Student: The target is a DUF6878 domain-containing protein from Roseobacteraceae: MELLAQLRALGISEVAVDYEGYGDSGSVEDVTVQPAEVNLPEPLVTEVGDFAWSLAYHHHPGFENNEGGYGTLSWDITADSITLDHADRYVECSHSYVEGL

The starting nanobody, numbered sequentially, is: QVQLVESGGGLVQPGGSLRLSCAASRSIDDIRAAGWYRQAPGKERESVASHFTSFFTLYADSVKGRFTISRDNAKNTVYLQMNSLKPEDTAVYYCTTIVSGTYGPSWGQGTQVTVSS

Modelled complex:
Amino acid sequence: MELLAQLRALGISEVAVDYEGYGDSGSVEDVTVQPAEVNLPEPLVTEVGDFAWSLAYHHHPGFENNEGGYGTLSWDITADSITLDHADRYVECSHSYVEGL
Amino acid sequence: QVQLVESGGGLVQPGGSLRLSCAASRSIDDIRAAGWYRQAPGKERESVASHFTSFFTLYADSVKGRFTISRDNAKNTVYLQMNSLKPEDTAVYYCTTIVSGTYGPSWGQGTQVTVSS
């Protein structure tokens, strides 16, 4: 059964997935649904996470490298509309110099 | 854990074709998603094709109609068929796979594709 159809069959109207990548690997940090009382079976939690990671990676390939990145995929199940709010992390260096010690 | 090895790159003339392969080091019965991305010197990485099993396949606008992602679970291999190649397709190509809940490492050493007369 297609992922969208399974979510609709459970009466879910919204899904949000928080993900993070760092050091060449990643994880799904959280999966939430509306209505909040719906219990999403573990296989479906994993599939939703995989879906979110795959779509985020399409738009930000390699984002898990080095300092990594994170984001939230928001899926309006009723409208079948997805938004992706993603952030890449980076390093800035603050230089200082001291002499006369 | 699962190593990915890209191959099938090479030198080809404009208008030519290549098929890239991405082999997993062990049997993968459960590839949830696969993708190809590329990077040319001095440019940022860009996705070329992404496939989520039984749901979607996405392509970069620059390759739509020319490239096709596919897979062969019996061979633990993901493919990128590249037709009508252009000089702009010159890059190192990398693959990724998702095996249910596992997100990395998501790249290998890549395979060089050079499109030039």
């Amino acid at each position: 059964m297609e992922l969208l159809a399974q979510l609709r069959a459970l009466g879910i109207s919204e899904v949000a997935v928080d993900y993070e990548g760092y050091g060449d690997s990643g994880s799904v940090e959280d999966v939430t649904v509306q209505p909040a009382e719906v219990n999403l079976p573990e296989p479906l939690v994993t599939e939703v996470g995989d879906f979110a990671w795959s779509l985020a990676y399409h738009h930000h390939p390699g984002f898990e490298n080095n300092e990594g990145g994170y984001g939230t995929l928001s899926w309006d199940i009723t409208a079948d509309s997805i938004t992706l709010d993603h952030a890449d992390r980076y390093v800035e260096c603050s230089h200082s110099y001291v002499e006369g010690l | 854990q699962v190593q990915l090895v890209e191959s099938g790159g090479g030198l080809v003339q404009p208008g030519g074709s290549l098929r890239l392969s991405c082999a997993a080091s062990r049997s993968i019965d459960d590839i949830r998603a696969a993708g190809w991305y590329r990077q040319a010197p001095g440019k940022e990485r860009e996705s070329v094709a992404s496939h989520f099993t039984s749901f979607f396949t996405l392509y970069a606008d620059s390759v739509k109609g020319r490239f096709t992602i596919s897979r062969d679970n019996a061979k633990n291999t993901v493919y990128l068929q590249m037709n009508s190649l252009k000089p702009e397709d010159t890059a190192v190509y990398y693959c990724t796979t998702i095996v249910s809940g596992t997100y990395g490492p998501s790249w290998g050493q890549g395979t060089q594709v050079t499109v030039s007369s």

Tutor: All structures and outcomes here come from computation rather than experiment.

Student: The first trial is S50Q/T96P. Binder Ser50, in CDR2, hydrogen-bonds to target His58, and Thr96, in CDR3, rests against target Tyr57. Does this raise, lower or preserve binding?

Tutor: It lowers predicted binding greatly, and no reliable complex emerges. Glutamine may crowd His58, or proline may distort the backbone.

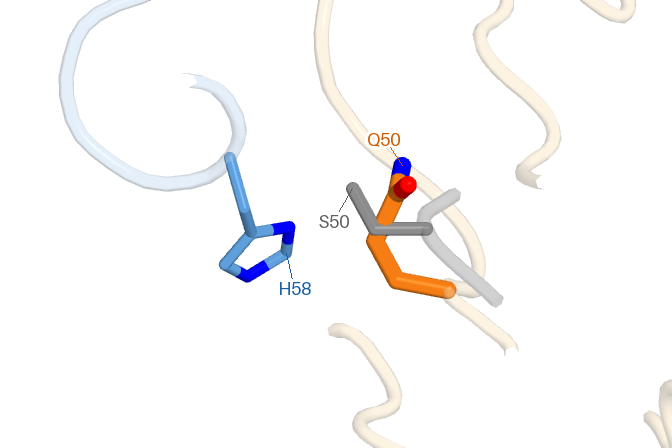
S50Q beside target His58, with the old side chain gray, the new one orange and target residues blue. Throughout, dashed lines are the polar contacts of just the one model drawn; the discussion ignores those that don't recur across predictions.

Student: Binder Arg32, in CDR1, touches target Glu47 and forms a salt bridge with Asp50. Phe56, in CDR2, contacts target Phe51 and Leu55. How would you rate R32A/F56G?

Tutor: Neutral, by prediction, so the parent stays. Ala32 still touches target Asp50, Gly56 makes no lasting contact, and the binder shifts. Neither large side chain seems essential.

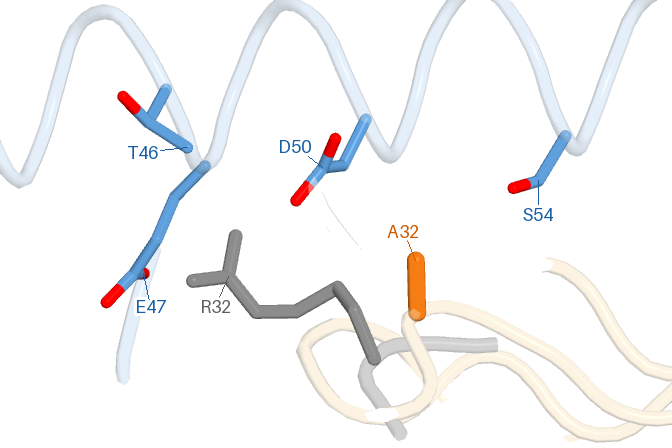
R32A near target Glu47 and Asp50.

Student: Suppose we try R32A/G104R, again removing that salt bridge. Binder Gly104, in CDR3, grazes target Asp24 and Ser25. Is that an upgrade?

Tutor: Yes, a predicted upgrade, and the new parent. Arg104 only brushes target Asp24 and Trp53, while binder Ile98 gains target Tyr57 and Pro105 gains Trp53. CDR3 may sit better, and a positive charge could suit the acidic surroundings.

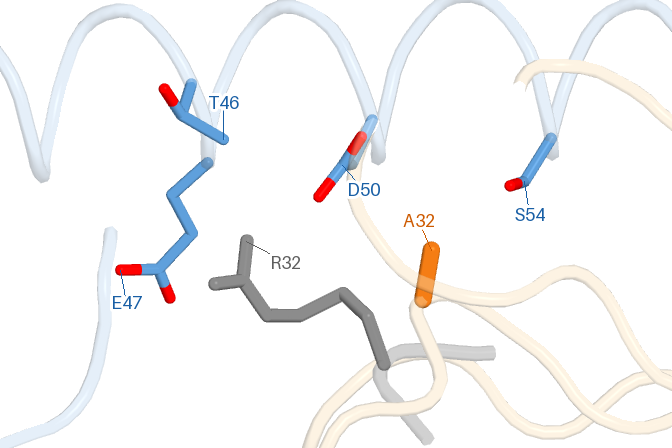
R32A with target Thr46, Glu47, Asp50 and Ser54.

Student: Does S50K/F52L improve affinity? Binder Ser50 bonds to target His58, and Phe52, in CDR2, lies against target Phe51, Ser54 and Leu55.

Tutor: No, predicted affinity drops steeply. Leu52 keeps those partners, but Lys50 hardly reaches His58, and binder Ser47 loses its bond to that residue's backbone. Lysine is probably too long here.

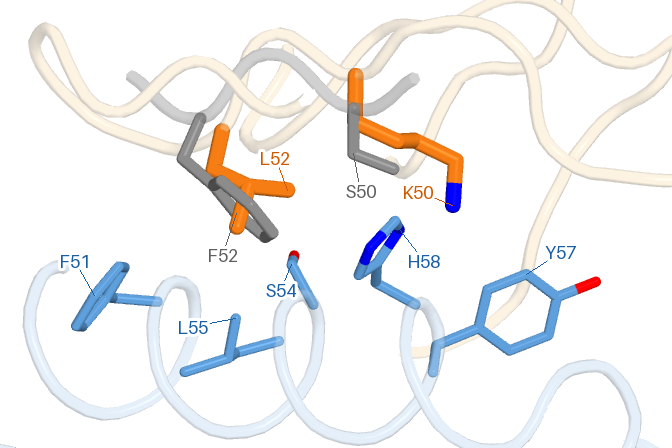
S50K/F52L facing target Phe51, Ser54, Leu55 and His58.

Student: Is F56Y/Y103F likely to strengthen binding? Binder Phe56 touches target Phe51. Tyr103, in CDR3, pairs backbones with target Gly26 and contacts Ser27, Val28 and Trp53.

Tutor: No, the prediction is weaker. Tyr56 keeps Phe51, but Phe103 loses Val28 and the Gly26 bond, while bonding to Trp53 instead. The missing hydroxyl may help position the ring.

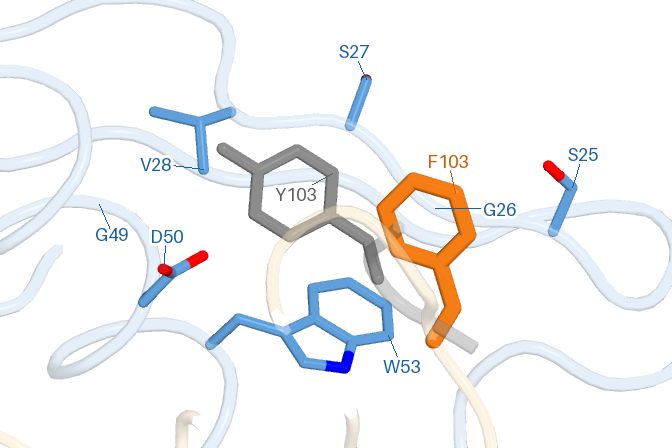
Y103F among target Gly26, Ser27, Val28 and Trp53.

Student: S50H/R104V replaces the serine bonded to target His58 and the arginine brushing target Asp24 and Trp53. True or false: it binds about as well as the parent?

Tutor: False; it is predicted to bind far worse. His50 touches His58 without the hydrogen bond, Val104 makes only glancing contacts, and binder Tyr103 loses its bond to target Gly26. Bulk at position 50 is again a suspect.

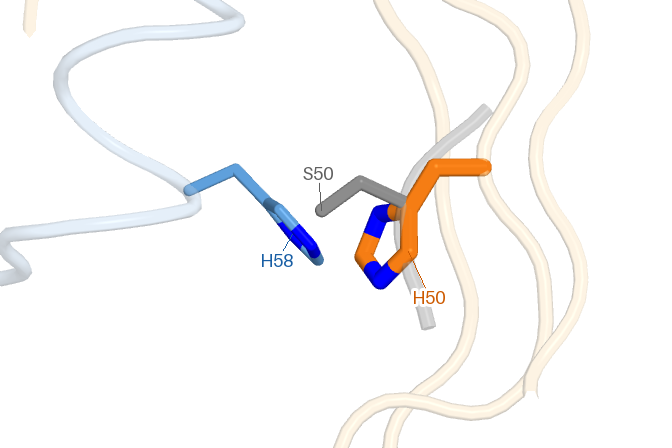
S50H next to target His58.

Student: Binder Ala33, in CDR1, just reaches target Ser54, and Phe56 touches target Phe51. What does A33L/F56H do to binding?

Tutor: It raises predicted binding and becomes the parent. Leu33 settles against target Ser54, plausibly filling a gap, while His56 has no stable partner. Binder Phe55 also gains target Ile82, and Arg104 gains Ser25.

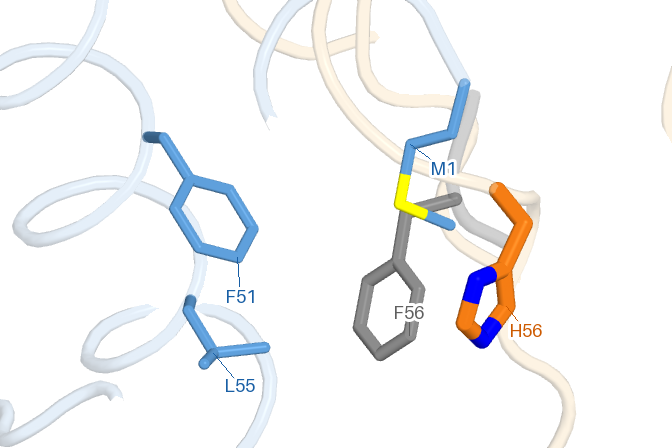
F56H near target Phe51 and Leu55.

Student: Rate T102V/Y103R. Binder Thr102 skims target Gly26, and Tyr103 lies along target Gly26 to Val28 and Trp53.

Tutor: Harmful, by prediction. Val102 loses contact. Arg103 keeps the Gly26 bond and forms a salt bridge with target Asp50, but leaves Ser27 and Val28. That strand may prefer a flat ring.

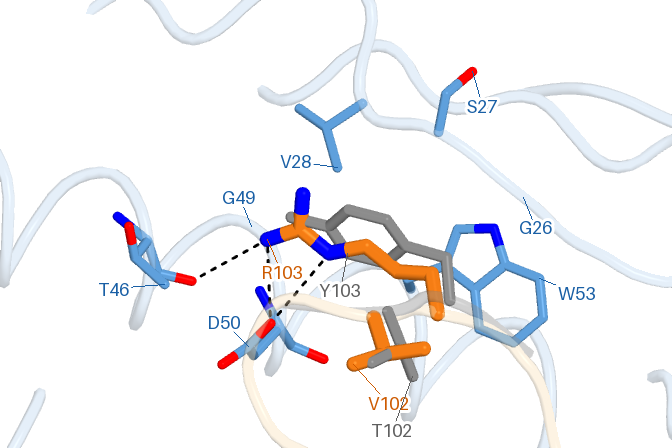
T102V/Y103R with target Gly26, Val28, Asp50 and Trp53.

Student: Would S50T/S54E be an upgrade? Binder Ser50 bonds to target His58, and binder Ser54, in CDR2, touches target Leu3.

Tutor: No, a predicted downgrade. Thr50 preserves the bond, but Glu54 finds no partner, and binder Phe55 loses target Phe51 and Ile82. Nearby target acids might repel the glutamate.

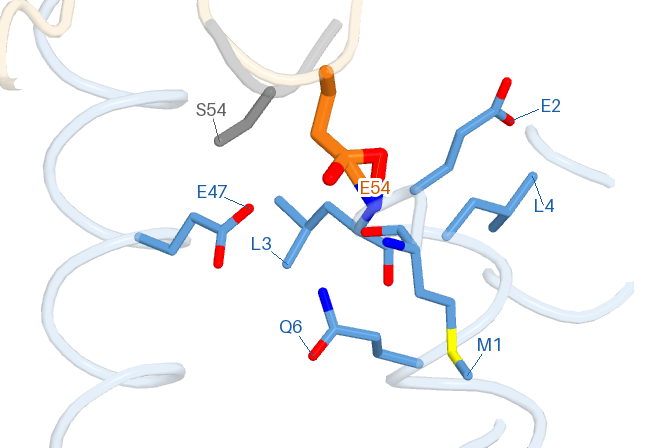
S54E near target Glu2, Leu3 and Glu47.

Student: Binder Ala32 contacts target Asp50, and Arg104 contacts target Ser25. Does A32H/R104Y improve affinity?

Tutor: No, computed affinity falls, although His32 hydrogen-bonds to target Asp50 and Ser54, and Tyr104 touches target Asp24 and Ser25. Binder Ser100 loses its bond to Asp50, so the new bonds may partly displace existing ones.

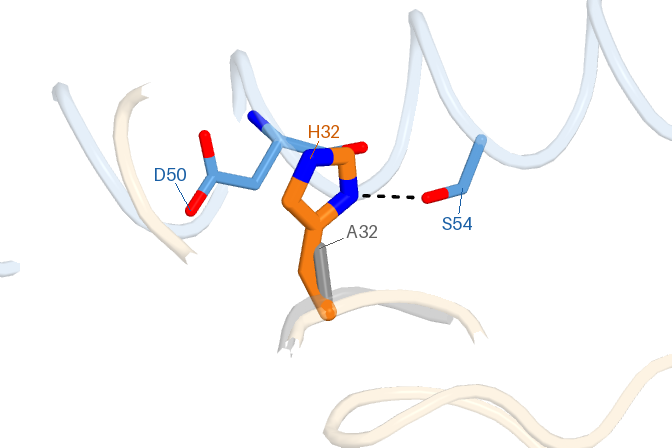
A32H beside target Asp50 and Ser54.

Student: Binder Phe55, in CDR2, meets target Phe51 and Ile82. Pro105, in CDR3, meets target Trp53, Tyr57 and Glu64. Is F55I/P105G likely to strengthen binding?

Tutor: No, it probably weakens it in the model. Ile55 trades Ile82 for target Leu3, and Gly105 has only a backbone bond to Glu64. Losing both rings presumably costs hydrophobic packing.

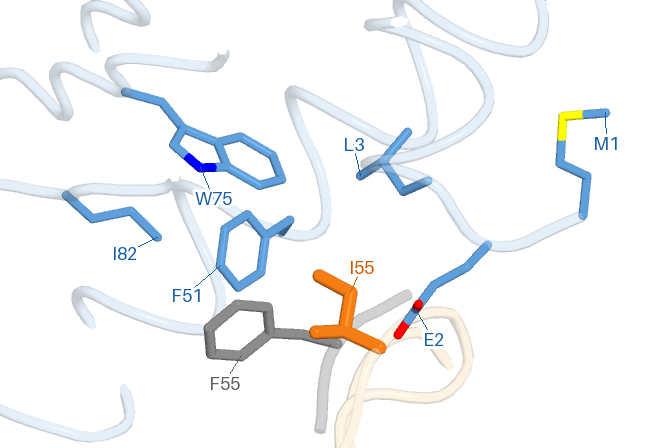
F55I among target Leu3, Phe51 and Ile82.

Student: Binder Leu58, in CDR2, touches target His58, and Ile98, in CDR3, touches target Trp53, Ser54 and Tyr57. Claim: L58Y/I98L binds about as well as the parent.

Tutor: False; predicted binding is much worse. Tyr58 adds target Leu55, but Leu98 retains only Trp53. Isoleucine's branching may fit this helix face better.

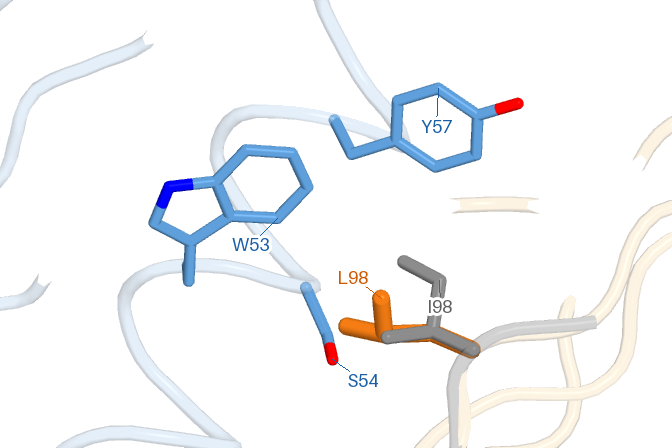
I98L facing target Trp53, Ser54 and Tyr57.

Student: Does F55S/L58S raise, lower or preserve binding? Binder Phe55 covers target Phe51 and Ile82, and Leu58 rests on target His58.

Tutor: It lowers predicted binding. Ser58 still touches His58, but Ser55 merely grazes target Glu2, probably leaving the hydrophobic patch poorly covered.

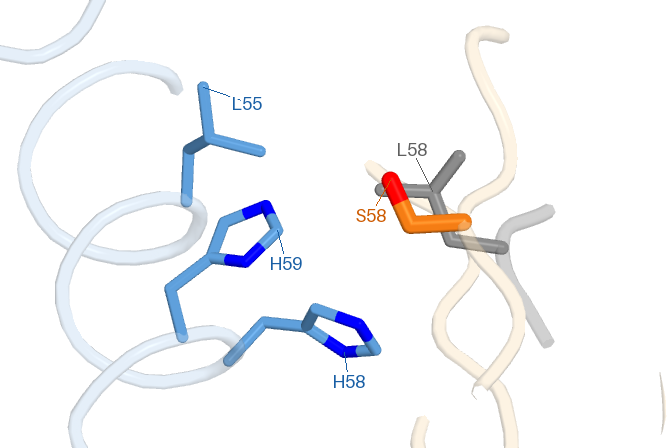
L58S near target Leu55, His58 and His59.

Student: Rate S54G/R104G. Binder Ser54 touches target Leu3, and Arg104 touches target Ser25.

Tutor: Harmful, the predictions say. Gly54 gains a backbone hydrogen bond with Leu3, but Gly104 loses Ser25. Removing arginine may cost more than that bond provides.

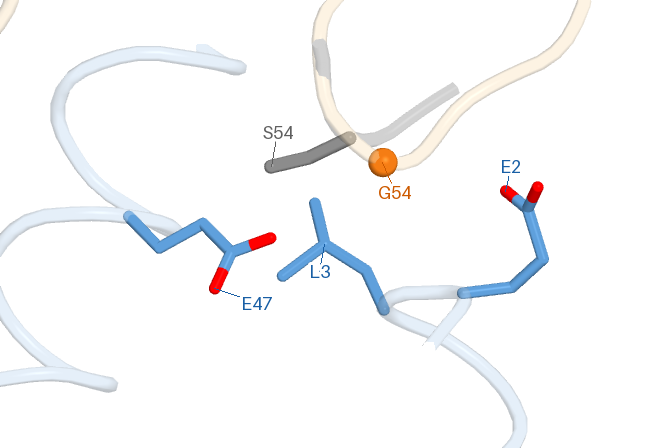
S54G beside target Glu2 and Leu3.

Student: Suppose we swap in F55Y/P105A. Binder Phe55 contacts target Phe51 and Ile82, and Pro105 contacts target Trp53, Tyr57 and Glu64. Is that an upgrade?

Tutor: No, more of a wash in the model, so the parent stays. Tyr55 keeps both partners, while Ala105 keeps only Tyr57. Either both substitutions are tolerated or their effects cancel.

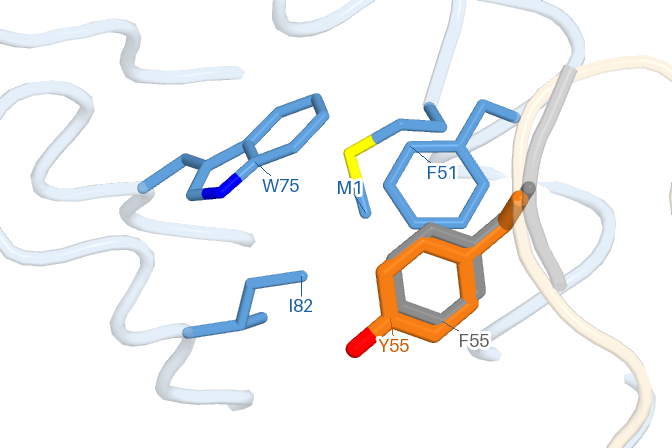
F55Y with target Phe51, Trp75 and Ile82.

Student: Does S54G/F55Y improve affinity? Binder Ser54 sits against target Leu3, and Phe55 against target Phe51 and Ile82.

Tutor: Yes, predicted affinity improves, making this the parent. Gly54 bonds to Leu3's backbone. Tyr55 keeps its partners, adds target Trp75 and bonds through its backbone to target Glu2. Glycine may let the loop settle closer, though neither substitution is tested alone.

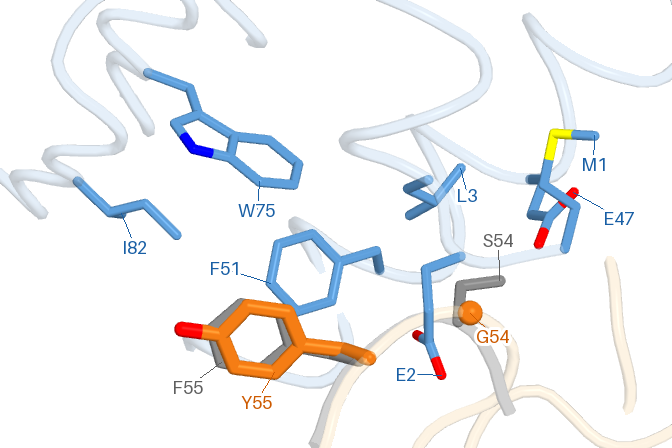
S54G/F55Y with target Glu2, Leu3, Phe51, Trp75 and Ile82.

Student: Binder Ile98 contacts target Trp53, Ser54 and Tyr57, and Gly101, in CDR3, bonds through its backbone to target Asp50. Is I98Q/G101R likely to strengthen binding?

Tutor: No, it is predicted to weaken it sharply. Arg101 keeps the bond and adds target Thr46. Gln98 bonds to target Ser54 but loses Tyr57, and binder Ser47 leaves target His58. A polar side chain may fit poorly between the two aromatics.

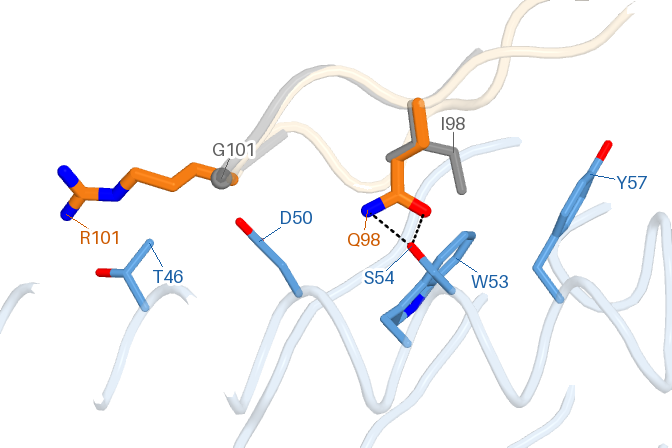
I98Q/G101R along target Thr46, Asp50, Trp53, Ser54 and Tyr57.

Student: Binder Ala32 touches target Asp50, and Leu58 touches target His58. True or false: A32R/L58V and the parent bind about equally?

Tutor: False; the variant is predicted to bind far worse. Arg32 forms salt bridges with target Glu47 and Asp50, yet Val58 scarcely reaches His58, and binder Ser47 loses it altogether. The bridges apparently cannot offset that loosened grip.

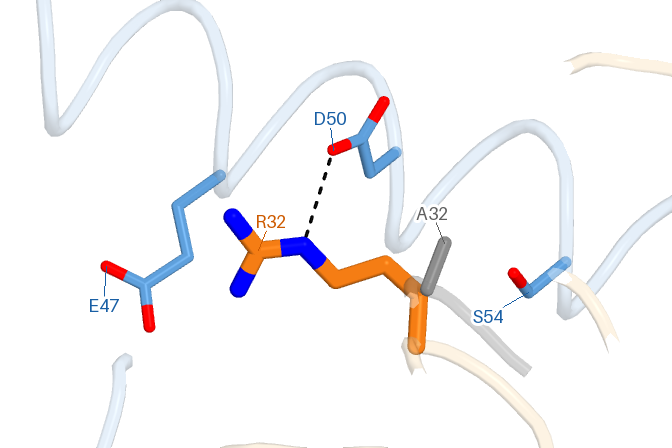
A32R facing target Glu47 and Asp50.

Student: Which design is best overall?

Tutor: The one carrying R32A/A33L/S54G/F55Y/F56H/G104R, with a confidently modelled interface and far better predicted binding than the start.

Its sequence is: QVQLVESGGGLVQPGGSLRLSCAASRSIDDIALAGWYRQAPGKERESVASHFTGYHTLYADSVKGRFTISRDNAKNTVYLQMNSLKPEDTAVYYCTTIVSGTYRPSWGQGTQVTVSS

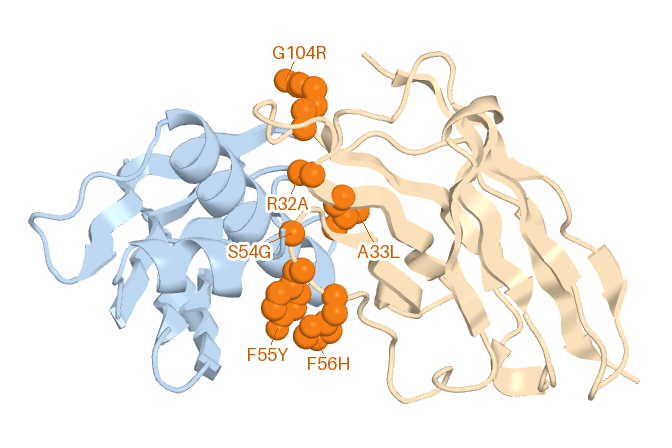
The final complex, with the target pale blue, the binder pale orange and side chains that differ from the start as orange spheres.

Student: What does this target want from a binder?

Tutor: The predictions favor close packing along the target helix from Asp50 to His58, although paired substitutions leave individual credit uncertain. Binder Ser47, Ser50 and Leu58 hold target His58. Ile98 fits against target Trp53 and Tyr57, helped by Pro105, while Leu33 and Phe52 cover more of the helix, and Ser100 and Gly101 bond to target Asp50.

On one flank, they favor binder Gly54 for backbone pairing with target Leu3, and an aromatic at 55 against target Phe51, Trp75 and Ile82. On the other, they favor binder Tyr103 along the target's Gly26 strand, with Arg104 beside it. Binder position 32 can stay small, and 56 needs no steady contact.

The predictions argue against bulk at binder position 50, glutamate at 54, losing the ring at 55, and replacing Leu58, Ile98 or Tyr103. Extra salt bridges do not appear to compensate for lost packing.